Designing a nanobody against an Actinomycetes plasmid stabilization protein

A glutamate stands out on one helix of our target, a plasmid stabilization protein from Actinomycetes. It places a negative charge beside a hydrophobic patch, where helices meet an exposed strand.

Here is the target: MTYKVEIARRAAKVVTSLDKPVRRRVLAAIEALADDPRPPGCKKLAGADNAWRVRAAKDYRIVYEIHDQVLLVTVIDVGHRREIYR

Here is the starting nanobody: QVQLVESGGGSVQAGGSLRLSCAASGNTDTLLFMGWFRQGPGKEREGVASIYLFDGRTYYTDSVKGRFTISQDNAKNTIYLQMNSLKPEDTAMYFCAGSTVYHRRGLAVELYNYWGRGTQVTVSS

The predicted pose of the binder on its target:
């Protein structure tokens, strides 16, 4: 089963702003969610009904939702692990 | 909320070349793919070429590989299709399309949600 992946506007802007090597790694991690939305090392975030997190590149996090009934992943945030505003 | 406007269609003899352009405007930040689709008389619309806007990866249907080249100019939100060595079977209405979703199949027509009005390409023998 292959999922569609959409990217929220704020996350897309972060991806566009990344240096090319980091952007490539972040995009690869986002695209991999199309094949497996629950990869090794993913975590379901506490206190949220449908928020998940994976790591990408050394210091980045991808926060996303999984919608199994419609085979959709929505990337809602991308950020550096030390940035409190993301 | 995205508008797509094609240009560059026309008539040429077999072996000739044409270059199509598509300008995107509106809320283009959410687009992940732009591409070209075509529909010949009595046929279903099929993917021709598409480009992944984040990194420039391209996708082509087999019948145009080596003859057609898709490219982008992000400063103008424009994509192009350079069509060389045209054949009569390339005759079709060519549509620019945009998608807000990633999927492994970059040419699947059902994943595109924005469409231009089309531009006619006619290749005579």
């Amino acid at each position: 089963m292959t999922y569609k992946v959409e990217i929220a506007r704020r996350a897309a802007k972060v991806v566009t702003s990344l240096d090319k090597p980091v952007r490539r790694r972040v995009l690869a991690a986002i695209e991999a969610l199309a094949d497996d939305p629950r990869p090794p090392g993913c975590k379901k975030l506490a206190g949220a009904d449908n928020a998940w997190r994976v790591r990408a590149a050394k210091d980045y996090r991808i926060v996303y939702e999984i919608h199994d009934q419609v085979l959709l992943v929505t990337v809602i945030d991308v950020g550096h692990r030390r940035e409190i505003y993301r | 909320q995205v508008q797509l406007v094609e240009s560059g269609g026309g008539s040429v003899q077999a072996g000739g070349s044409l270059r199509l352009s598509c300008a995107a405007s509106g809320n283009t930040d959410t687009l992940l793919f732009m591409g070209w689709f075509r529909q010949g008389p009595g046929k279903e619309r099929e993917g021709v070429a598409s480009i992944y806007l984040f990194d420039g990866r391209t996708y082509y249907t087999d019948s145009v590989k080596g003859r057609f080249t898709i490219s982008q100019d992000n400063a103008k939100n424009t994509i192009y299709l350079q069509m060389n060595s045209l054949k009569p079977e390339d005759t079709a209405m060519y549509f620019c399309a945009g998608s807000t979703v990633y999927h492994r199949r970059g040419l699947a027509v059902e994943l595109y949600n924005y469409w231009g009005r089309g531009t006619q390409v006619t290749v005579s023998s």

Every structure and outcome we discuss is computed, with no assay behind it. Numbering runs sequentially along each chain and follows no antibody scheme.

At the start, that glutamate, target E31, accepts a hydrogen bond from binder Y52 and forms a salt bridge with binder R57. Their CDR2 neighbour F54 covers the hydrophobic patch, while Y102 in CDR3 pairs its backbone with target V5. Mutations are always in the binder, and each candidate is built on the best design so far.

1. The predicted affinity conferred by F54→Y + L111→E roughly equals that of the starting design. The tyrosine still lies against target I7, V15 and L27, trading A12 for T16. In CDR3, the glutamate adds a salt bridge to target K4, which the leucine only rested against. That charge pairing brings no net gain here, so we keep the starting design.

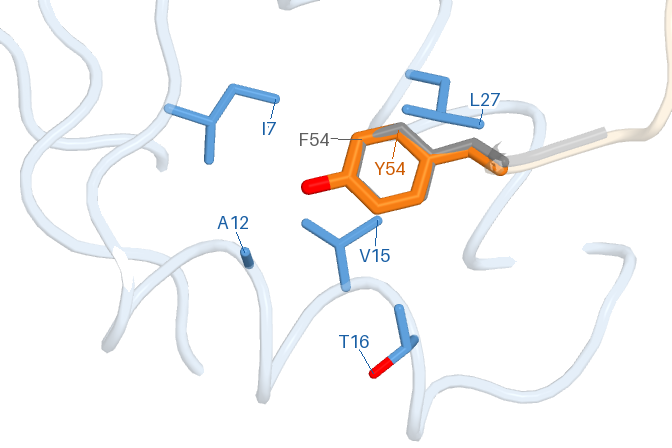
F54→Y is shown with the old side chain gray, the new one orange, and target I7, A12, V15, T16 and L27 blue. Throughout, dashed lines are the polar contacts of just the one model drawn; the text follows the consensus of the predictions, so the two can differ.

2. Introducing T100→S + Y102→I is predicted to lower binding sharply. Binder T100 only grazes the target, but Y102 lies across target V5, E31 and A34, and the candidate cannot be placed reliably. Losing the ring is a plausible cause, though the mutations are not separated. We keep neither.

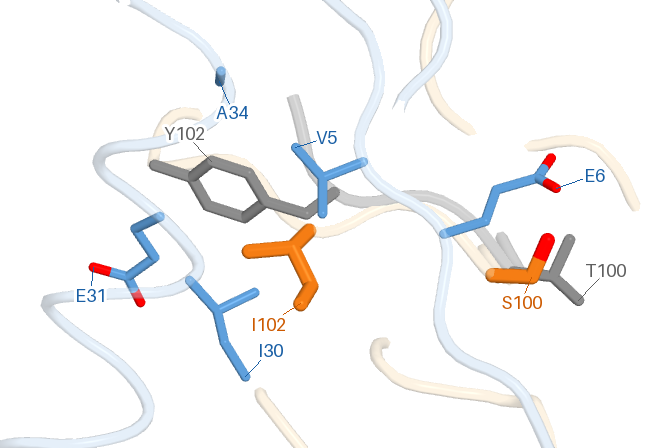
T100→S + Y102→I appear beside target V5, E6, I30, E31 and A34.

3. We flag Y102→W + L111→E as probably tighter, in the model, than the starting design. Tryptophan preserves the backbone hydrogen bond to target V5 and the packing against E31 and A34, while the glutamate pairs with target K4. Binder D55 also loses its unfavorable closeness to target E31. Since L111→E gave no net gain in candidate 1, the larger ring may be what helps, but that is an inference. Both mutations go forward.

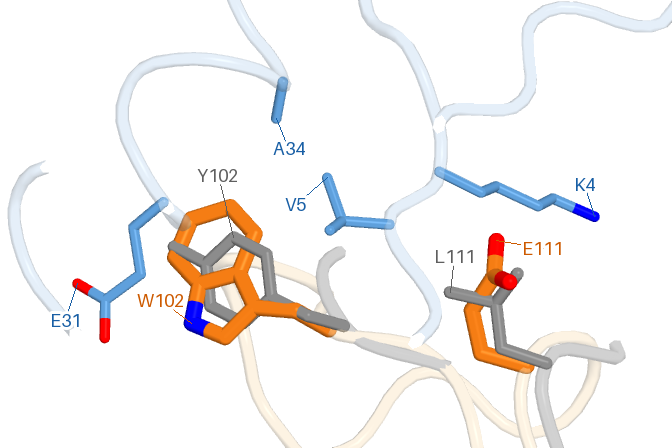
Y102→W + L111→E appear with target K4, V5, E31 and A34.

4. The computed affinity conferred by D29→L + F54→Y exceeds that of the best design so far. In CDR1, the aspartate leans on target R9, whereas leucine reaches A12 and K13 on the helix. The tyrosine again trades target A12 for T16, so together the two may cover more of that helix. Although binder D55 is back near target E31, we carry both forward.

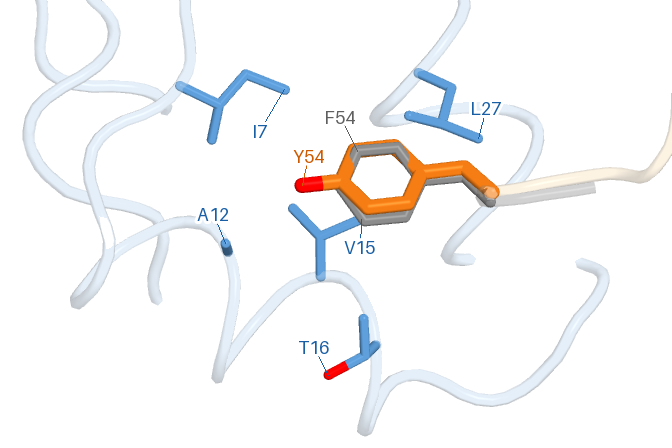
F54→Y is shown among target I7, A12, V15, T16 and L27.

5. Introducing W102→G + E111→D is expected to weaken binding greatly, and no dependable complex emerges. Glycine removes the ring that covers target E31 and A34, and may loosen the backbone that pairs with V5. Aspartate keeps its charge but has less reach toward target K4. We drop both.

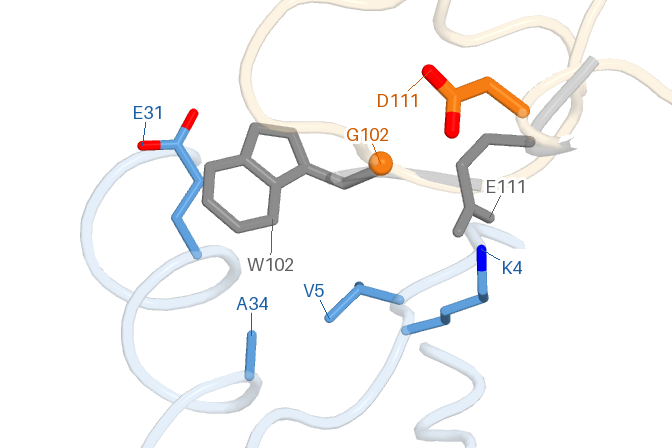
W102→G + E111→D appear near target K4, V5, E31 and A34.

6. We flag N27→E + R57→K + W102→R as probably far looser, by prediction, than the best design so far. Binder N27 only brushes target R9, but R57 and W102 both engage target E31. Positive charges at both positions might seem to suit that glutamate, yet the binding mode becomes uncertain, suggesting that shape matters too. None is kept.

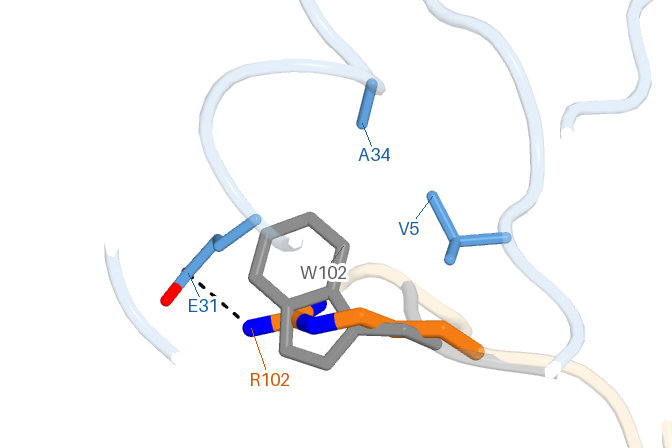
W102→R is shown with target V5, E31 and A34.

7. The modelled affinity conferred by N27→A + Y52→L trails far behind that of the best design so far. Alanine skims target R9 much as asparagine does. Leucine, however, loses the tyrosine's packing against target L27 and its hydrogen bond to E31, which makes it the likelier cause. We discard the pair.

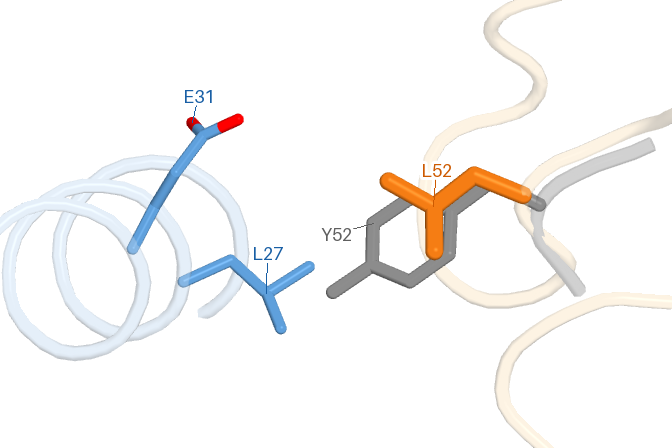
Y52→L appears beside target L27 and E31.

8. Introducing L53→P + T100→Q is predicted to raise binding. Their own contacts do not explain it: position 53 has no lasting contact before or after, and position 100 still just grazes target V5, E6 and I7. Elsewhere, binder T30, L32 and Y52 gain packing against target I7, E6 and E31 respectively, while the salt bridge to target K4 is lost. Perhaps the loops settle differently. Both go forward.

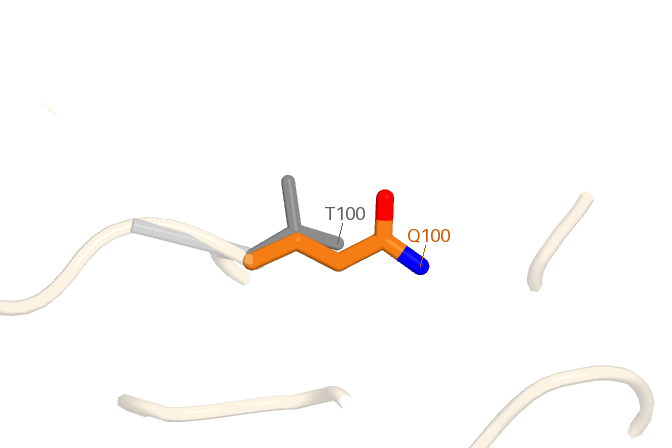
T100→Q is shown with no target residue near enough to draw.

9. We flag L29→I + Y52→P as probably much looser in the model, with no trustworthy placement. Binder L29 had been lying along target A12, K13 and T16, and Y52 against target L27 and E31. Proline removes that ring and constrains the backbone, while isoleucine branches differently from leucine. Either could hurt, and neither stays.

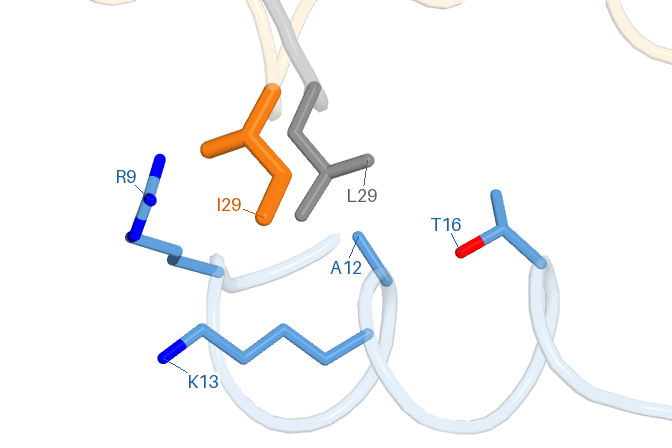
L29→I is overlaid on the earlier design's pose, beside target R9, A12, K13 and T16.

10. The predicted affinity conferred by W102→Y + R104→T falls far below that of the best design so far. The pair shrinks the ring over target E31 and A34 and removes the arginine that pairs with target D35. With no reliable structure, we cannot apportion the damage, and we set both aside.

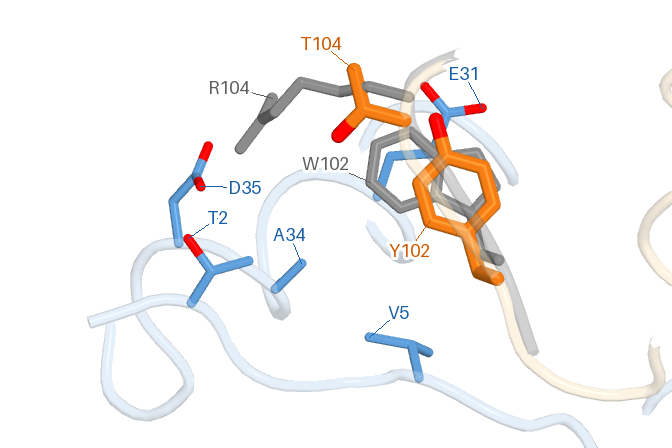
W102→Y + R104→T appear with target T2, V5, E31, A34 and D35.

11. Introducing Y54→F + W102→Y is expected to lower binding. Both restore starting residues. Phenylalanine keeps the contacts of binder Y54 and adds target A12, while binder Y102 holds target V5 and E31 but lets go of A34. That fits a preference for the larger ring at 102, without isolating it. We retain Y54 and W102.

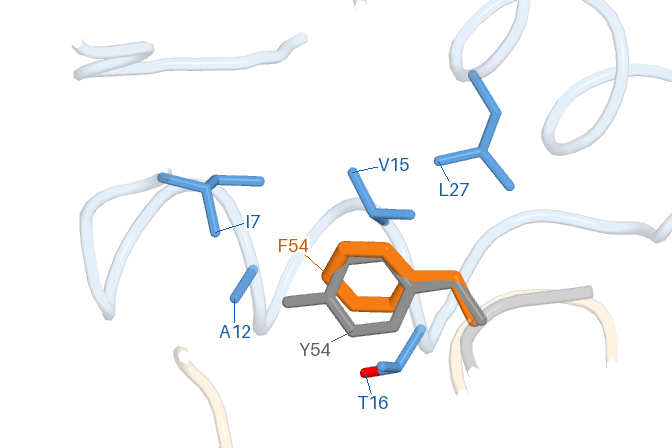
Y54→F is shown among target I7, A12, V15, T16 and L27.

12. We flag Y52→F + H103→F + N113→Q as probably tighter, by computation, than the best design so far. Binder H103 has no stable contact by now, whereas F103 lies against target M1, Y3 and K4. Binder F52 stays on target L27 but gives up E31, and position 113 remains out of contact.

Around them, binder L29, V101 and W102 pick up target R9, E6 and M1 respectively, and binder D55 is no longer close to target E31. The packing against target A34 and the salt bridge to D35 disappear. Wider coverage of the target's N-terminus plausibly outweighs the losses. All three go forward.

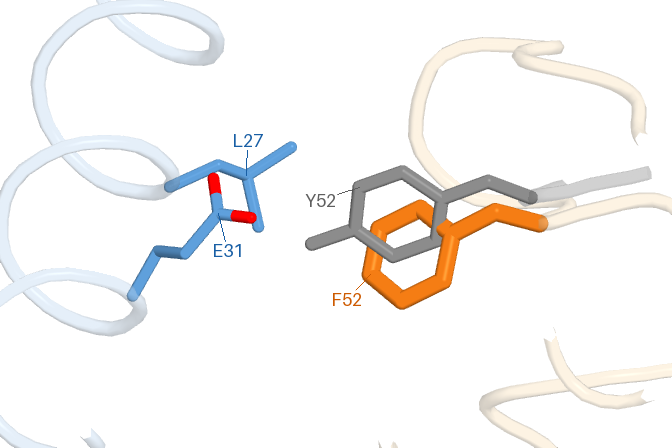
Y52→F appears beside target L27 and E31.

13. The computed affinity conferred by L32→F + R57→K trails that of the best design so far by a wide margin. Phenylalanine touches the same target residues as leucine, V5, E6 and I7, but lysine fails to maintain the salt bridge to target E31. Binder L29 also loses target R9, A12 and T16. Shorter reach at 57 or extra bulk at 32 could be responsible, and we keep neither.

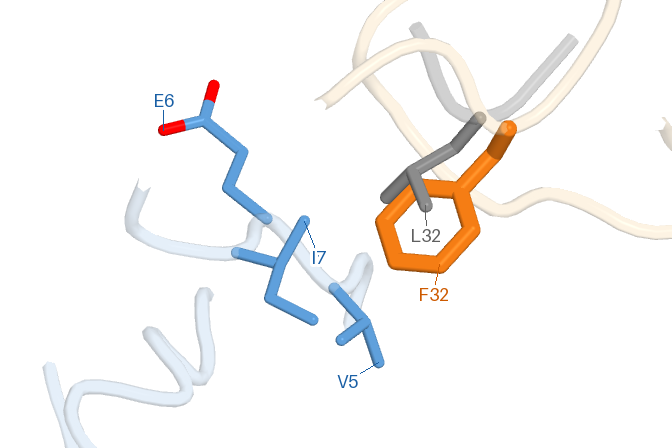
L32→F is shown against target V5, E6 and I7.

14. Introducing R57→I + F103→W is predicted to reduce binding severely, leaving the complex unresolved. Isoleucine cannot form a salt bridge with target E31, and tryptophan may be too large where phenylalanine meets target M1, Y3 and K4. Both are dropped.

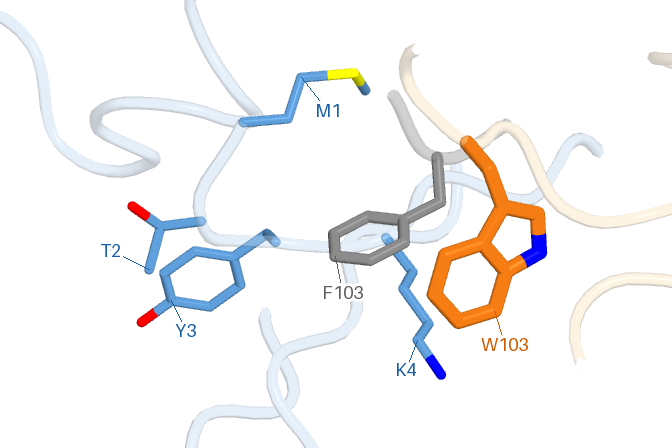
F103→W is overlaid on the earlier design's pose, with target M1, T2, Y3 and K4.

15. We flag L29→D + F103→H + E111→L as probably far looser in the model, which finds no convincing arrangement. These reversions replace the leucine on the target helix, the phenylalanine at its N-terminus and the charge partner of its K4. The starting design accommodates all three original residues, so their effect seems to depend on context. None is kept.

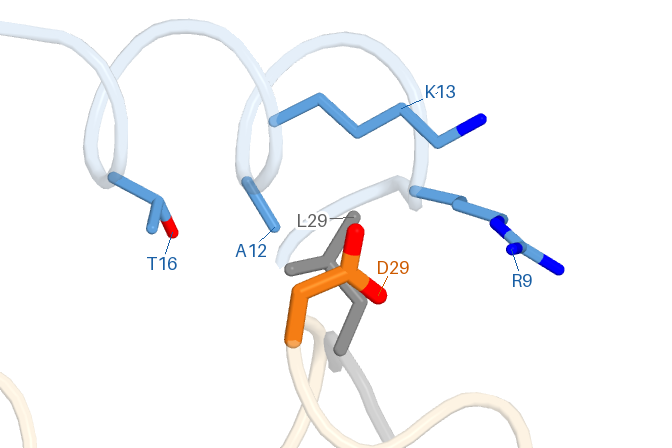
L29→D appears near target R9, A12, K13 and T16.

16. The expected affinity conferred by W102→L + R104→W lags far behind that of the best design so far. Binder W102 now touches target M1, V5, L27, I30 and E31, and binder R104 donates a hydrogen bond to the backbone of target M1. The candidate cannot be positioned with confidence. Leucine is probably too small for that surface, and a ring two positions along does not appear to compensate. We leave both behind.

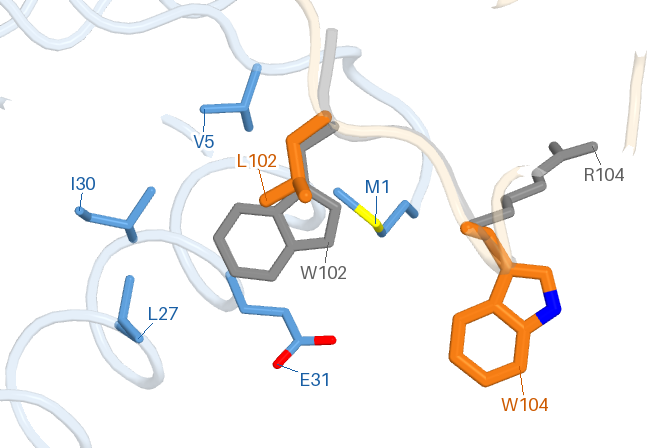
W102→L + R104→W are overlaid on the earlier design's pose, with target M1, V5, L27, I30 and E31.

The best design overall is therefore candidate 12, predicted to bind far better than the start, with a confidently modelled interface. It carries D29→L + Y52→F + L53→P + F54→Y + T100→Q + Y102→W + H103→F + L111→E + N113→Q.

Here is its sequence: QVQLVESGGGSVQAGGSLRLSCAASGNTLTLLFMGWFRQGPGKEREGVASIFPYDGRTYYTDSVKGRFTISQDNAKNTIYLQMNSLKPEDTAMYFCAGSQVWFRRGLAVEEYQYWGRGTQVTVSS

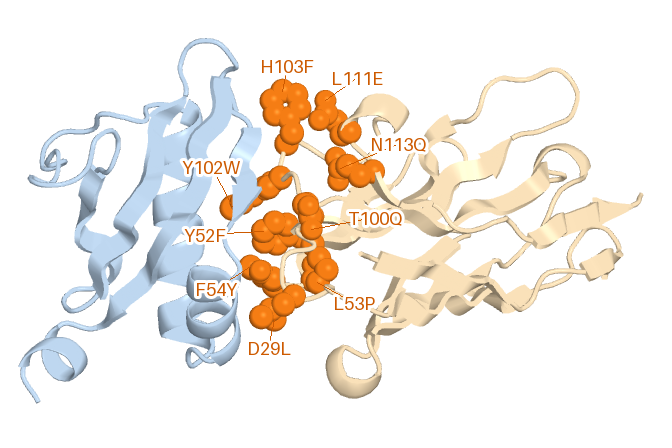
The whole final complex has the target in pale blue and the binder in pale orange, with side chains that differ from the start as orange spheres.

So what does this target want? The predictions favor broad hydrophobic coverage, flanked by matched charges. In CDR3, they favor tryptophan at 102, spanning strand and helix with its backbone bonded to target V5, and phenylalanine at 103 against the target's N-terminus. In CDR2, they favor tyrosine at 54 over target I7, V15, T16 and L27, and an aromatic ring at 52, whose hydroxyl appears dispensable. In CDR1, they favor leucines at 29 and 32, along the helix and strand respectively. For polar partners, the favored design has R57 facing target E31, E111 facing target K4, and R104 bonded to the backbone of target M1.

The predictions disfavor candidates that lose the ring at binder 52 or 102, or replace the arginine at 57 or 104, even with lysine in the case of 57. Candidates with larger side chains at 32 or 103 than the final design's also fare poorly. Because the mutations always arrive in groups, each of these preferences remains an inference.